# Design review: an antibody Fv against a Hyphomonas BON domain-containing protein

Target, the BON domain-containing protein from Hyphomonas: MSVWFPFGFEQSRAAHDAAKRLRQAFPSLKIDLHDGRIEISGIAPEEEAAILREAADTMIACRKGLAEAA

Starting Fv, numbered sequentially along each chain: VH: QVQLVQSGAEVKKPGASVKVSCKASGYTFTDSIMNWMRQAPGQGLEWMGWILPLIDEATYADKFQGRVTFTLDTSISTAYMELSRLRSDDTAVYYCARELFSTPGLDYWGQGTLVTVSS VL: DVVMTQSPLSLPVTLGQPASISCRSSQSLLLSNGKNALHWYLQKPGQSPQLLIYLASNRASGVPDRFSGSGSGTDFTLKISRVEAEDVGVYYCMQNAFLPATFGQGTKLEIK

Nothing was measured experimentally; structures and binding outcomes alike were computational predictions.

## Heavy CDR2, its neighbours and light CDR3

Round 1 built heavy E57K from the starting design, and the variant was predicted to be a far weaker binder. Heavy Glu57 had formed a salt bridge with target Arg63; the lysine only grazed target Met1, in a different pose. Repulsion between the two positive side chains was a plausible cause. The starting design remained the incumbent.

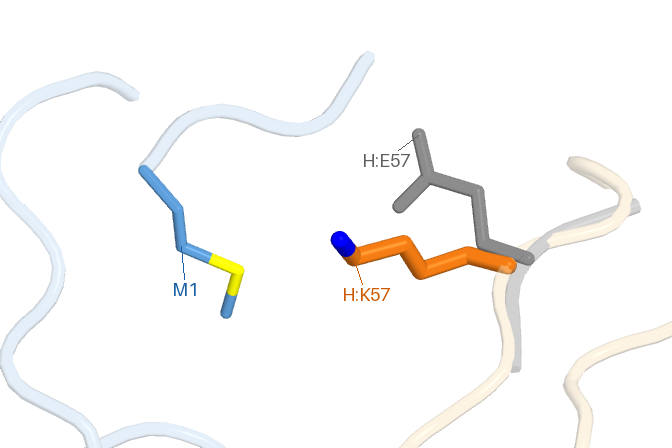
Heavy E57K near target Met1, with the old binder laid onto the new pose (old side chain gray, new one orange, target residues blue). Dashes in these pictures mark polar contacts in a single prediction; a bond that most other predictions lack is treated as absent in the text.

Round 2 made light P100L, by the model's reckoning a stronger binder, which became the incumbent. Neither residue at this CDR3 position steadily touched the target. Elsewhere, heavy Trp50 traded target Arg37 for Phe7, heavy Ile55 reached target Phe5, and heavy Thr59 and light Ser32 lost hydrogen bonds. The benefit seemed indirect, perhaps from relieving proline's backbone constraint.

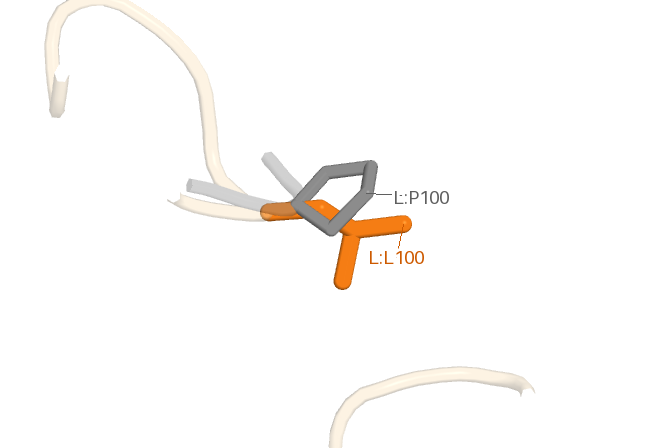
Light P100L, with no target residue close enough to draw.

In round 3, heavy I33Y with heavy L52Y produced far weaker predicted binding, and both were dropped. Heavy Ile33 had rested on target Pro6, and heavy Leu52 on target Phe5 and Pro6. The variant could not be placed reliably. Two tyrosines may have crowded this patch, though neither could be blamed alone.

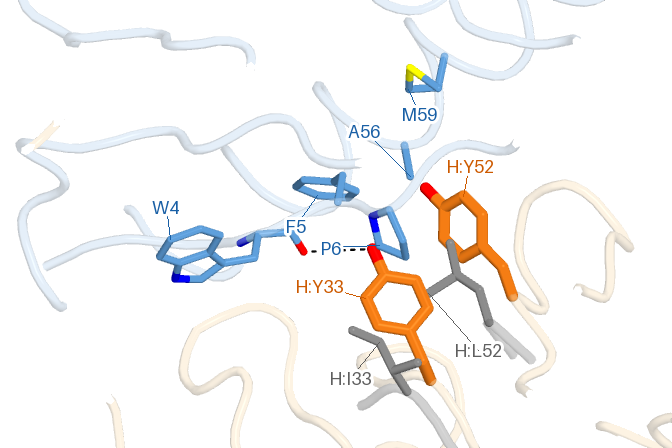
Heavy I33Y and L52Y with target Trp4, Phe5, Pro6, Ala56 and Met59.

The predicted effect of heavy L52F in round 4 was weaker binding, so leucine stayed. Phenylalanine still met target Phe5 and Pro6, but heavy Phe101 lost its own contact with that Phe5. The larger ring may have competed with its neighbour for space.

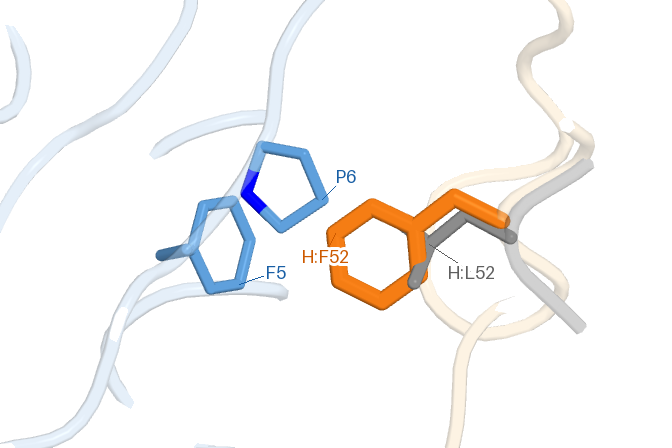
Heavy L52F beside target Phe5 and Pro6.

With heavy M34I and light L99P in round 5, predicted binding went up, and both swaps were carried forward. Heavy position 34 had no lasting target contact before or after. Light Pro99 kept leucine's packing against target Gly8, Phe9 and Gly36 and added Asp35. The compact ring may have suited these target loops, but neither swap's contribution was isolated.

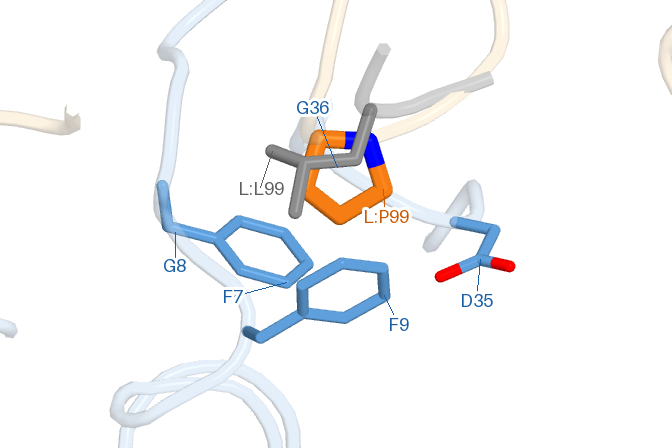
Light L99P among target Phe7, Gly8, Phe9, Asp35 and Gly36.

## The two CDR3 loops

Round 6 built heavy P104Y from the incumbent; it was modelled as the far weaker binder and discarded. Heavy Pro104 had lain against target Trp4, whereas the tyrosine variant had no dependable pose. Its long, rigid side chain probably lacked room.

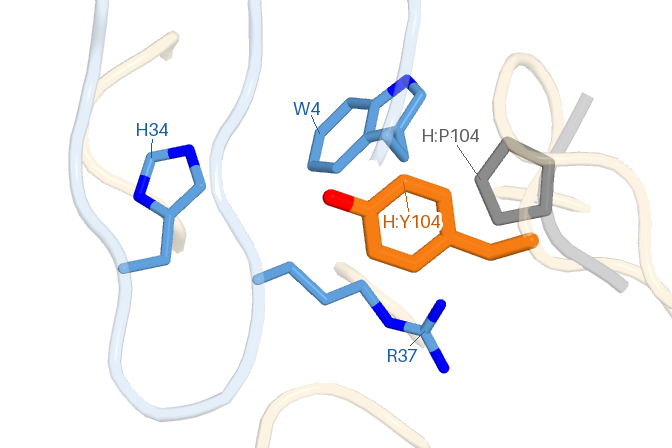
Heavy P104Y laid onto the earlier design's pose, with target Trp4, His34 and Arg37.

By the model's reckoning, light P99A in round 7 bound about as well as the incumbent, which stood. Alanine kept only target Phe9 of proline's packing partners, but made a backbone-to-backbone hydrogen bond with target Asp35. Alanine has the amide hydrogen that proline lacks, and the new bond may have offset the lost packing.

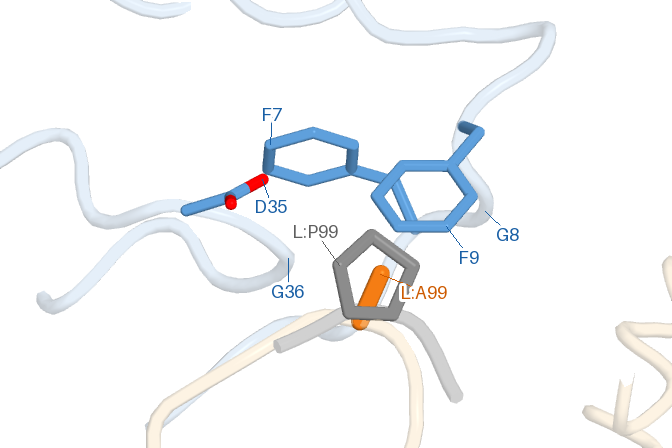
Light P99A with target Phe7, Gly8, Phe9, Asp35 and Gly36.

In round 8, heavy P104I produced tighter predicted binding and became the incumbent. Isoleucine retained proline's contact with target Trp4 and also reached Arg37, suggesting that a branched aliphatic group filled space where tyrosine had not fitted. Heavy Phe101 gained target Val3, and light Ser32 gained hydrogen bonds to target Asp32 and Glu39. Meanwhile, heavy Leu52 left target Pro6, and light Lys35 lost its salt bridge to target Glu39.

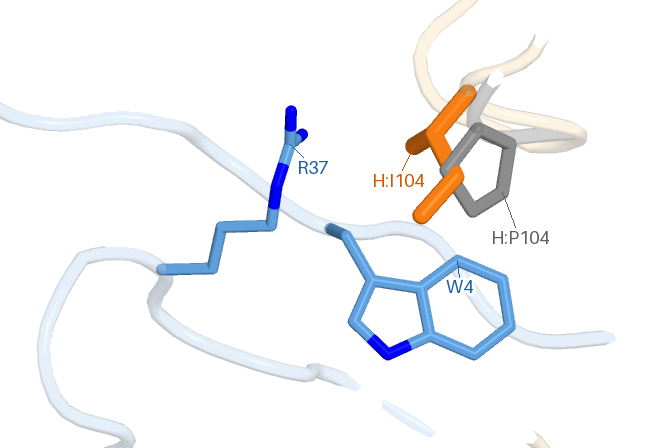
Heavy P104I beside target Trp4 and Arg37.

The computed effect of light N96E in round 9 was weaker binding, and the swap was not kept. A backbone hydrogen bond to target Arg37 gave way to a salt bridge. Some contacts formed elsewhere, but heavy Leu54, heavy Phe101 and light Ser32 lost target Arg53, Val3 and Asp32, respectively. Heavy Glu99 already paired with target Arg37, so a second acid may not have repaid the cost of shedding its water.

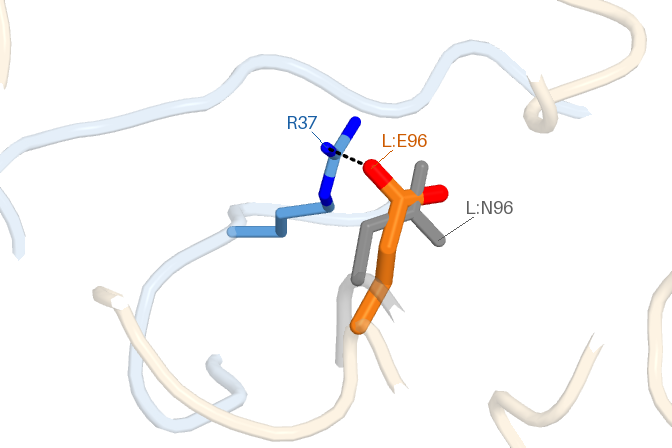
Light N96E beside target Arg37.

With heavy F101S and heavy I104V in round 10, computed binding went down sharply, and the incumbent stayed. Heavy Phe101 had nestled among target Val3, Phe5, Pro6 and Leu52, its backbone hydrogen-bonded to that of target Trp4, while heavy Ile104 covered target Trp4 and Arg37. No trustworthy pose emerged for the variant. Losing the aromatic ring was a plausible cause, but both side chains shrank together.

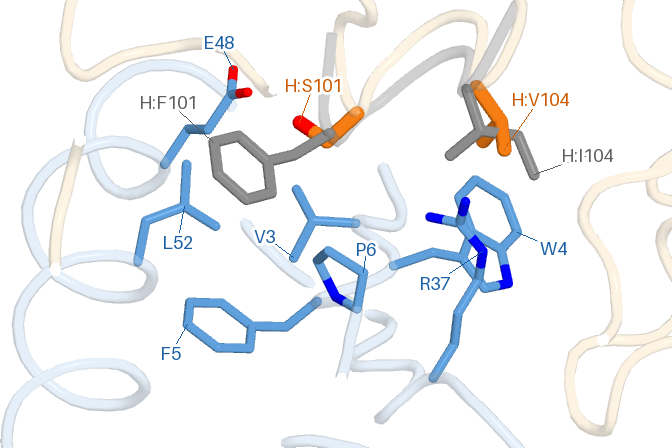
Heavy F101S and I104V laid onto the earlier design's pose, with target Val3, Trp4, Phe5, Pro6, Arg37 and Leu52.

Round 11 built light F98K from the incumbent; it was predicted to be the weaker binder and set aside. Phenylalanine had leaned on target Asp35, which lysine scarcely reached. No salt bridge appeared despite the opposite charges, so the swap apparently surrendered packing for little return.

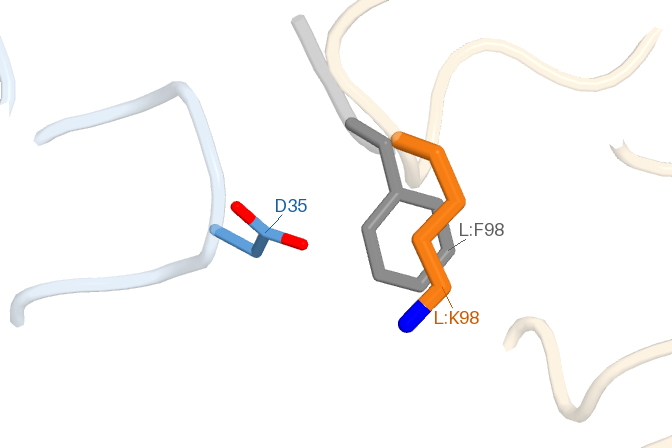
Light F98K near target Asp35.

## The target's helix and adjoining strands

By the model's reckoning, heavy E57M in round 12 was about as good a binder as the incumbent, which was retained. Methionine lost the salt bridge to target Arg63 but still lay against it, adding target Gln11 and Met59. Read alongside E57K, this suggested that neutral packing could replace the ion pair, while a positive charge was poorly tolerated.

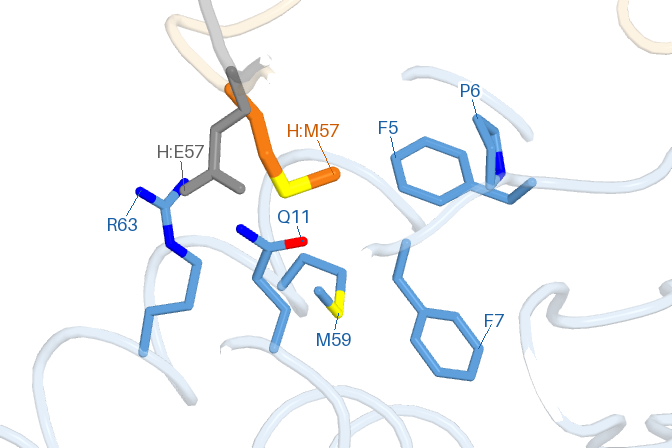
Heavy E57M with target Phe5, Pro6, Phe7, Gln11, Met59 and Arg63.

In round 13, light L31H in CDR1 produced weaker predicted binding and was dropped. Histidine touched target Trp4 and His34 as leucine had, but light Ser32 lost its hydrogen bonds to target Asp32 and Glu39, and light Leu55 left target Trp4. Although heavy Leu52 regained target Pro6, the more polar ring may have unsettled the light chain's fit.

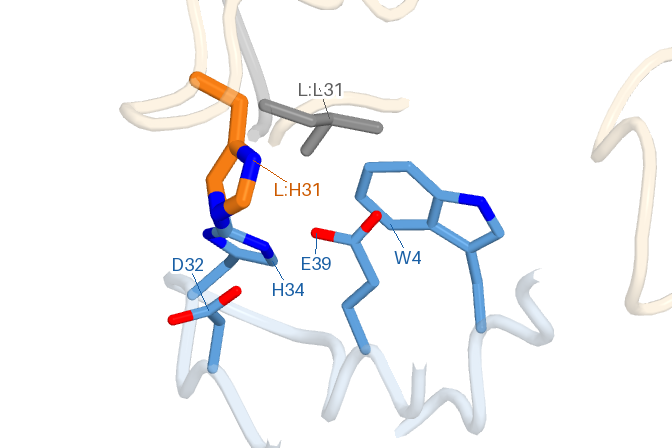
Light L31H with target Trp4, Asp32, His34 and Glu39.

The expected effect of heavy L54M in round 14 was binding neither stronger nor weaker, so leucine stayed. Both side chains lay along Leu52, Arg53 and Ala56 of the target helix, and a backbone hydrogen bond to that Arg53 persisted. A flexible hydrophobic residue of similar size seemed to serve equally well.

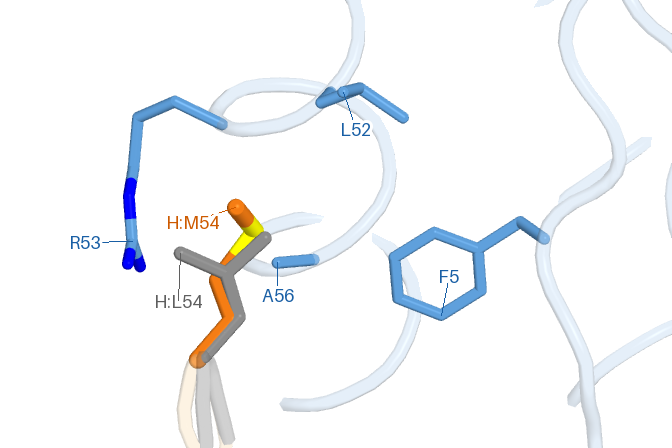
Heavy L54M with target Phe5, Leu52, Arg53 and Ala56.

With heavy F101Y and light P99Y in round 15, predicted binding stayed roughly put, and neither was adopted. Heavy Tyr101 reproduced phenylalanine's contacts. Light Tyr99 kept proline's partners, adding target Phe7 and a backbone hydrogen bond with target Asp35. Light Phe98 lost that Asp35, while heavy Leu52 regained target Pro6. Both swaps appeared tolerated, although opposing effects could have cancelled.

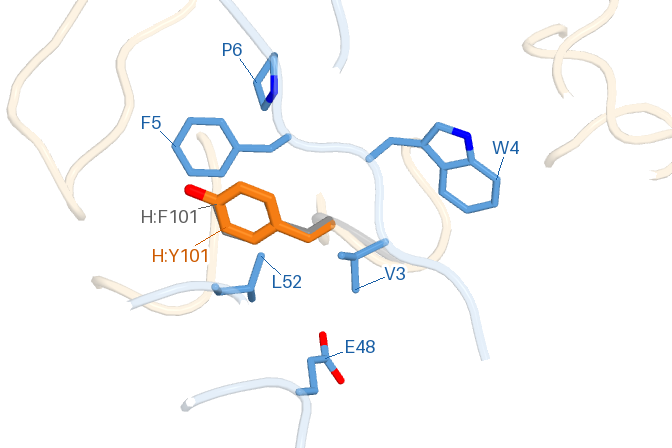
Heavy F101Y among target Val3, Trp4, Phe5, Pro6, Glu48 and Leu52.

Round 16 built heavy L54D from the incumbent; it was computed to be a far weaker binder and rejected. Leucine had covered target Leu52, Arg53 and Ala56, but the aspartate variant found no convincing placement. Burying a charge on this largely nonpolar patch probably outweighed any attraction to the arginine.

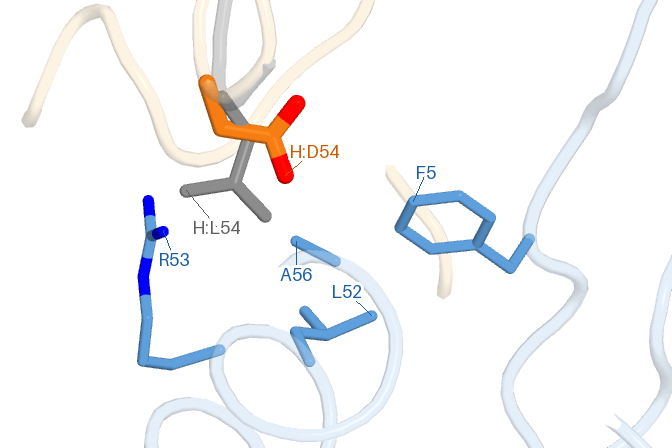
Heavy L54D laid onto the earlier design's pose, with target Phe5, Leu52, Arg53 and Ala56.

By the model's reckoning, heavy L54W in round 17 was a far weaker binder than the incumbent, which stood. Tryptophan touched the same helix residues as leucine but lost the backbone hydrogen bond to target Arg53, while heavy Glu57 gained a bond to the backbone of target Gly8. The bulky ring may have shifted the loop, though these contacts hardly explained so large a loss.

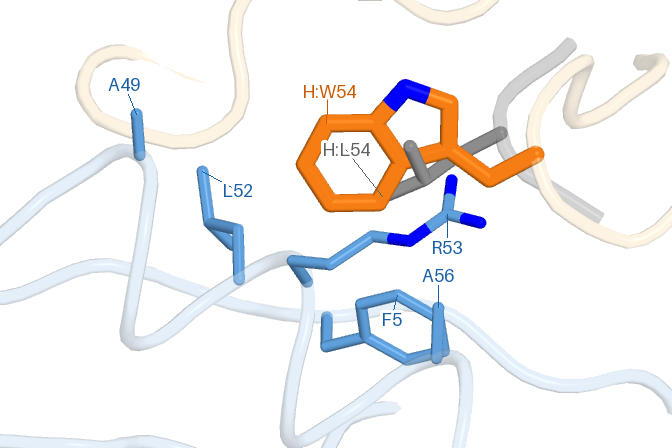
Heavy L54W with target Phe5, Ala49, Leu52, Arg53 and Ala56.

## The whole interface

The best design carried heavy M34I and P104I with light L99P and P100L. It was predicted to bind far better than the start, through a confidently modelled interface.

Its sequence: VH: QVQLVQSGAEVKKPGASVKVSCKASGYTFTDSIINWMRQAPGQGLEWMGWILPLIDEATYADKFQGRVTFTLDTSISTAYMELSRLRSDDTAVYYCARELFSTIGLDYWGQGTLVTVSS VL: DVVMTQSPLSLPVTLGQPASISCRSSQSLLLSNGKNALHWYLQKPGQSPQLLIYLASNRASGVPDRFSGSGSGTDFTLKISRVEAEDVGVYYCMQNAFPLATFGQGTKLEIK

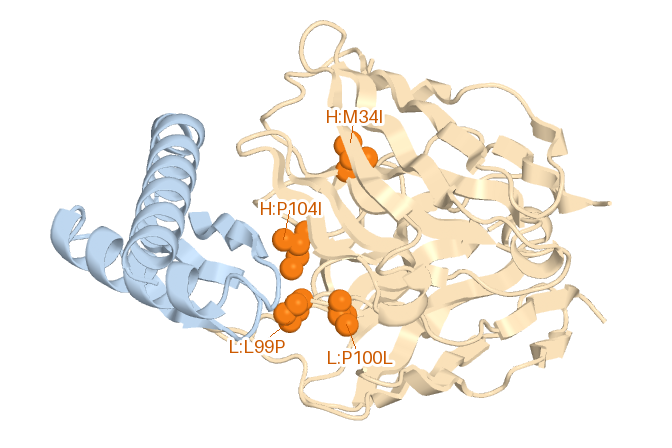
The whole final complex, with the target pale blue, the binder pale orange and side chains that differ from the start as orange spheres.

The predictions favored closely fitted hydrophobic cover for target Val3 through Pro6: an aromatic ring at heavy 101, isoleucine at heavy 104, and the original aliphatic residues at heavy 33, heavy 52 and light 31. Along the target helix, they favored leucine or methionine at heavy 54 and glutamate or methionine at heavy 57. In light CDR3, they preferred phenylalanine at 98 and leucine at 100, while 99 appeared permissive. Polar contacts from heavy Glu99 and light Asn96 to target Arg37, and from light Ser32 to target Asp32 and Glu39, accompanied this packing, though only the asparagine was varied.

The predictions argued against aromatic bulk at heavy 52, 54 and 104, against shrinking heavy 101 and 104 together, and against histidine at light 31. They also disfavored lysine at heavy 57 and the new charges tried at heavy 54, light 96 and light 98, even though each of those three faced an oppositely charged target residue.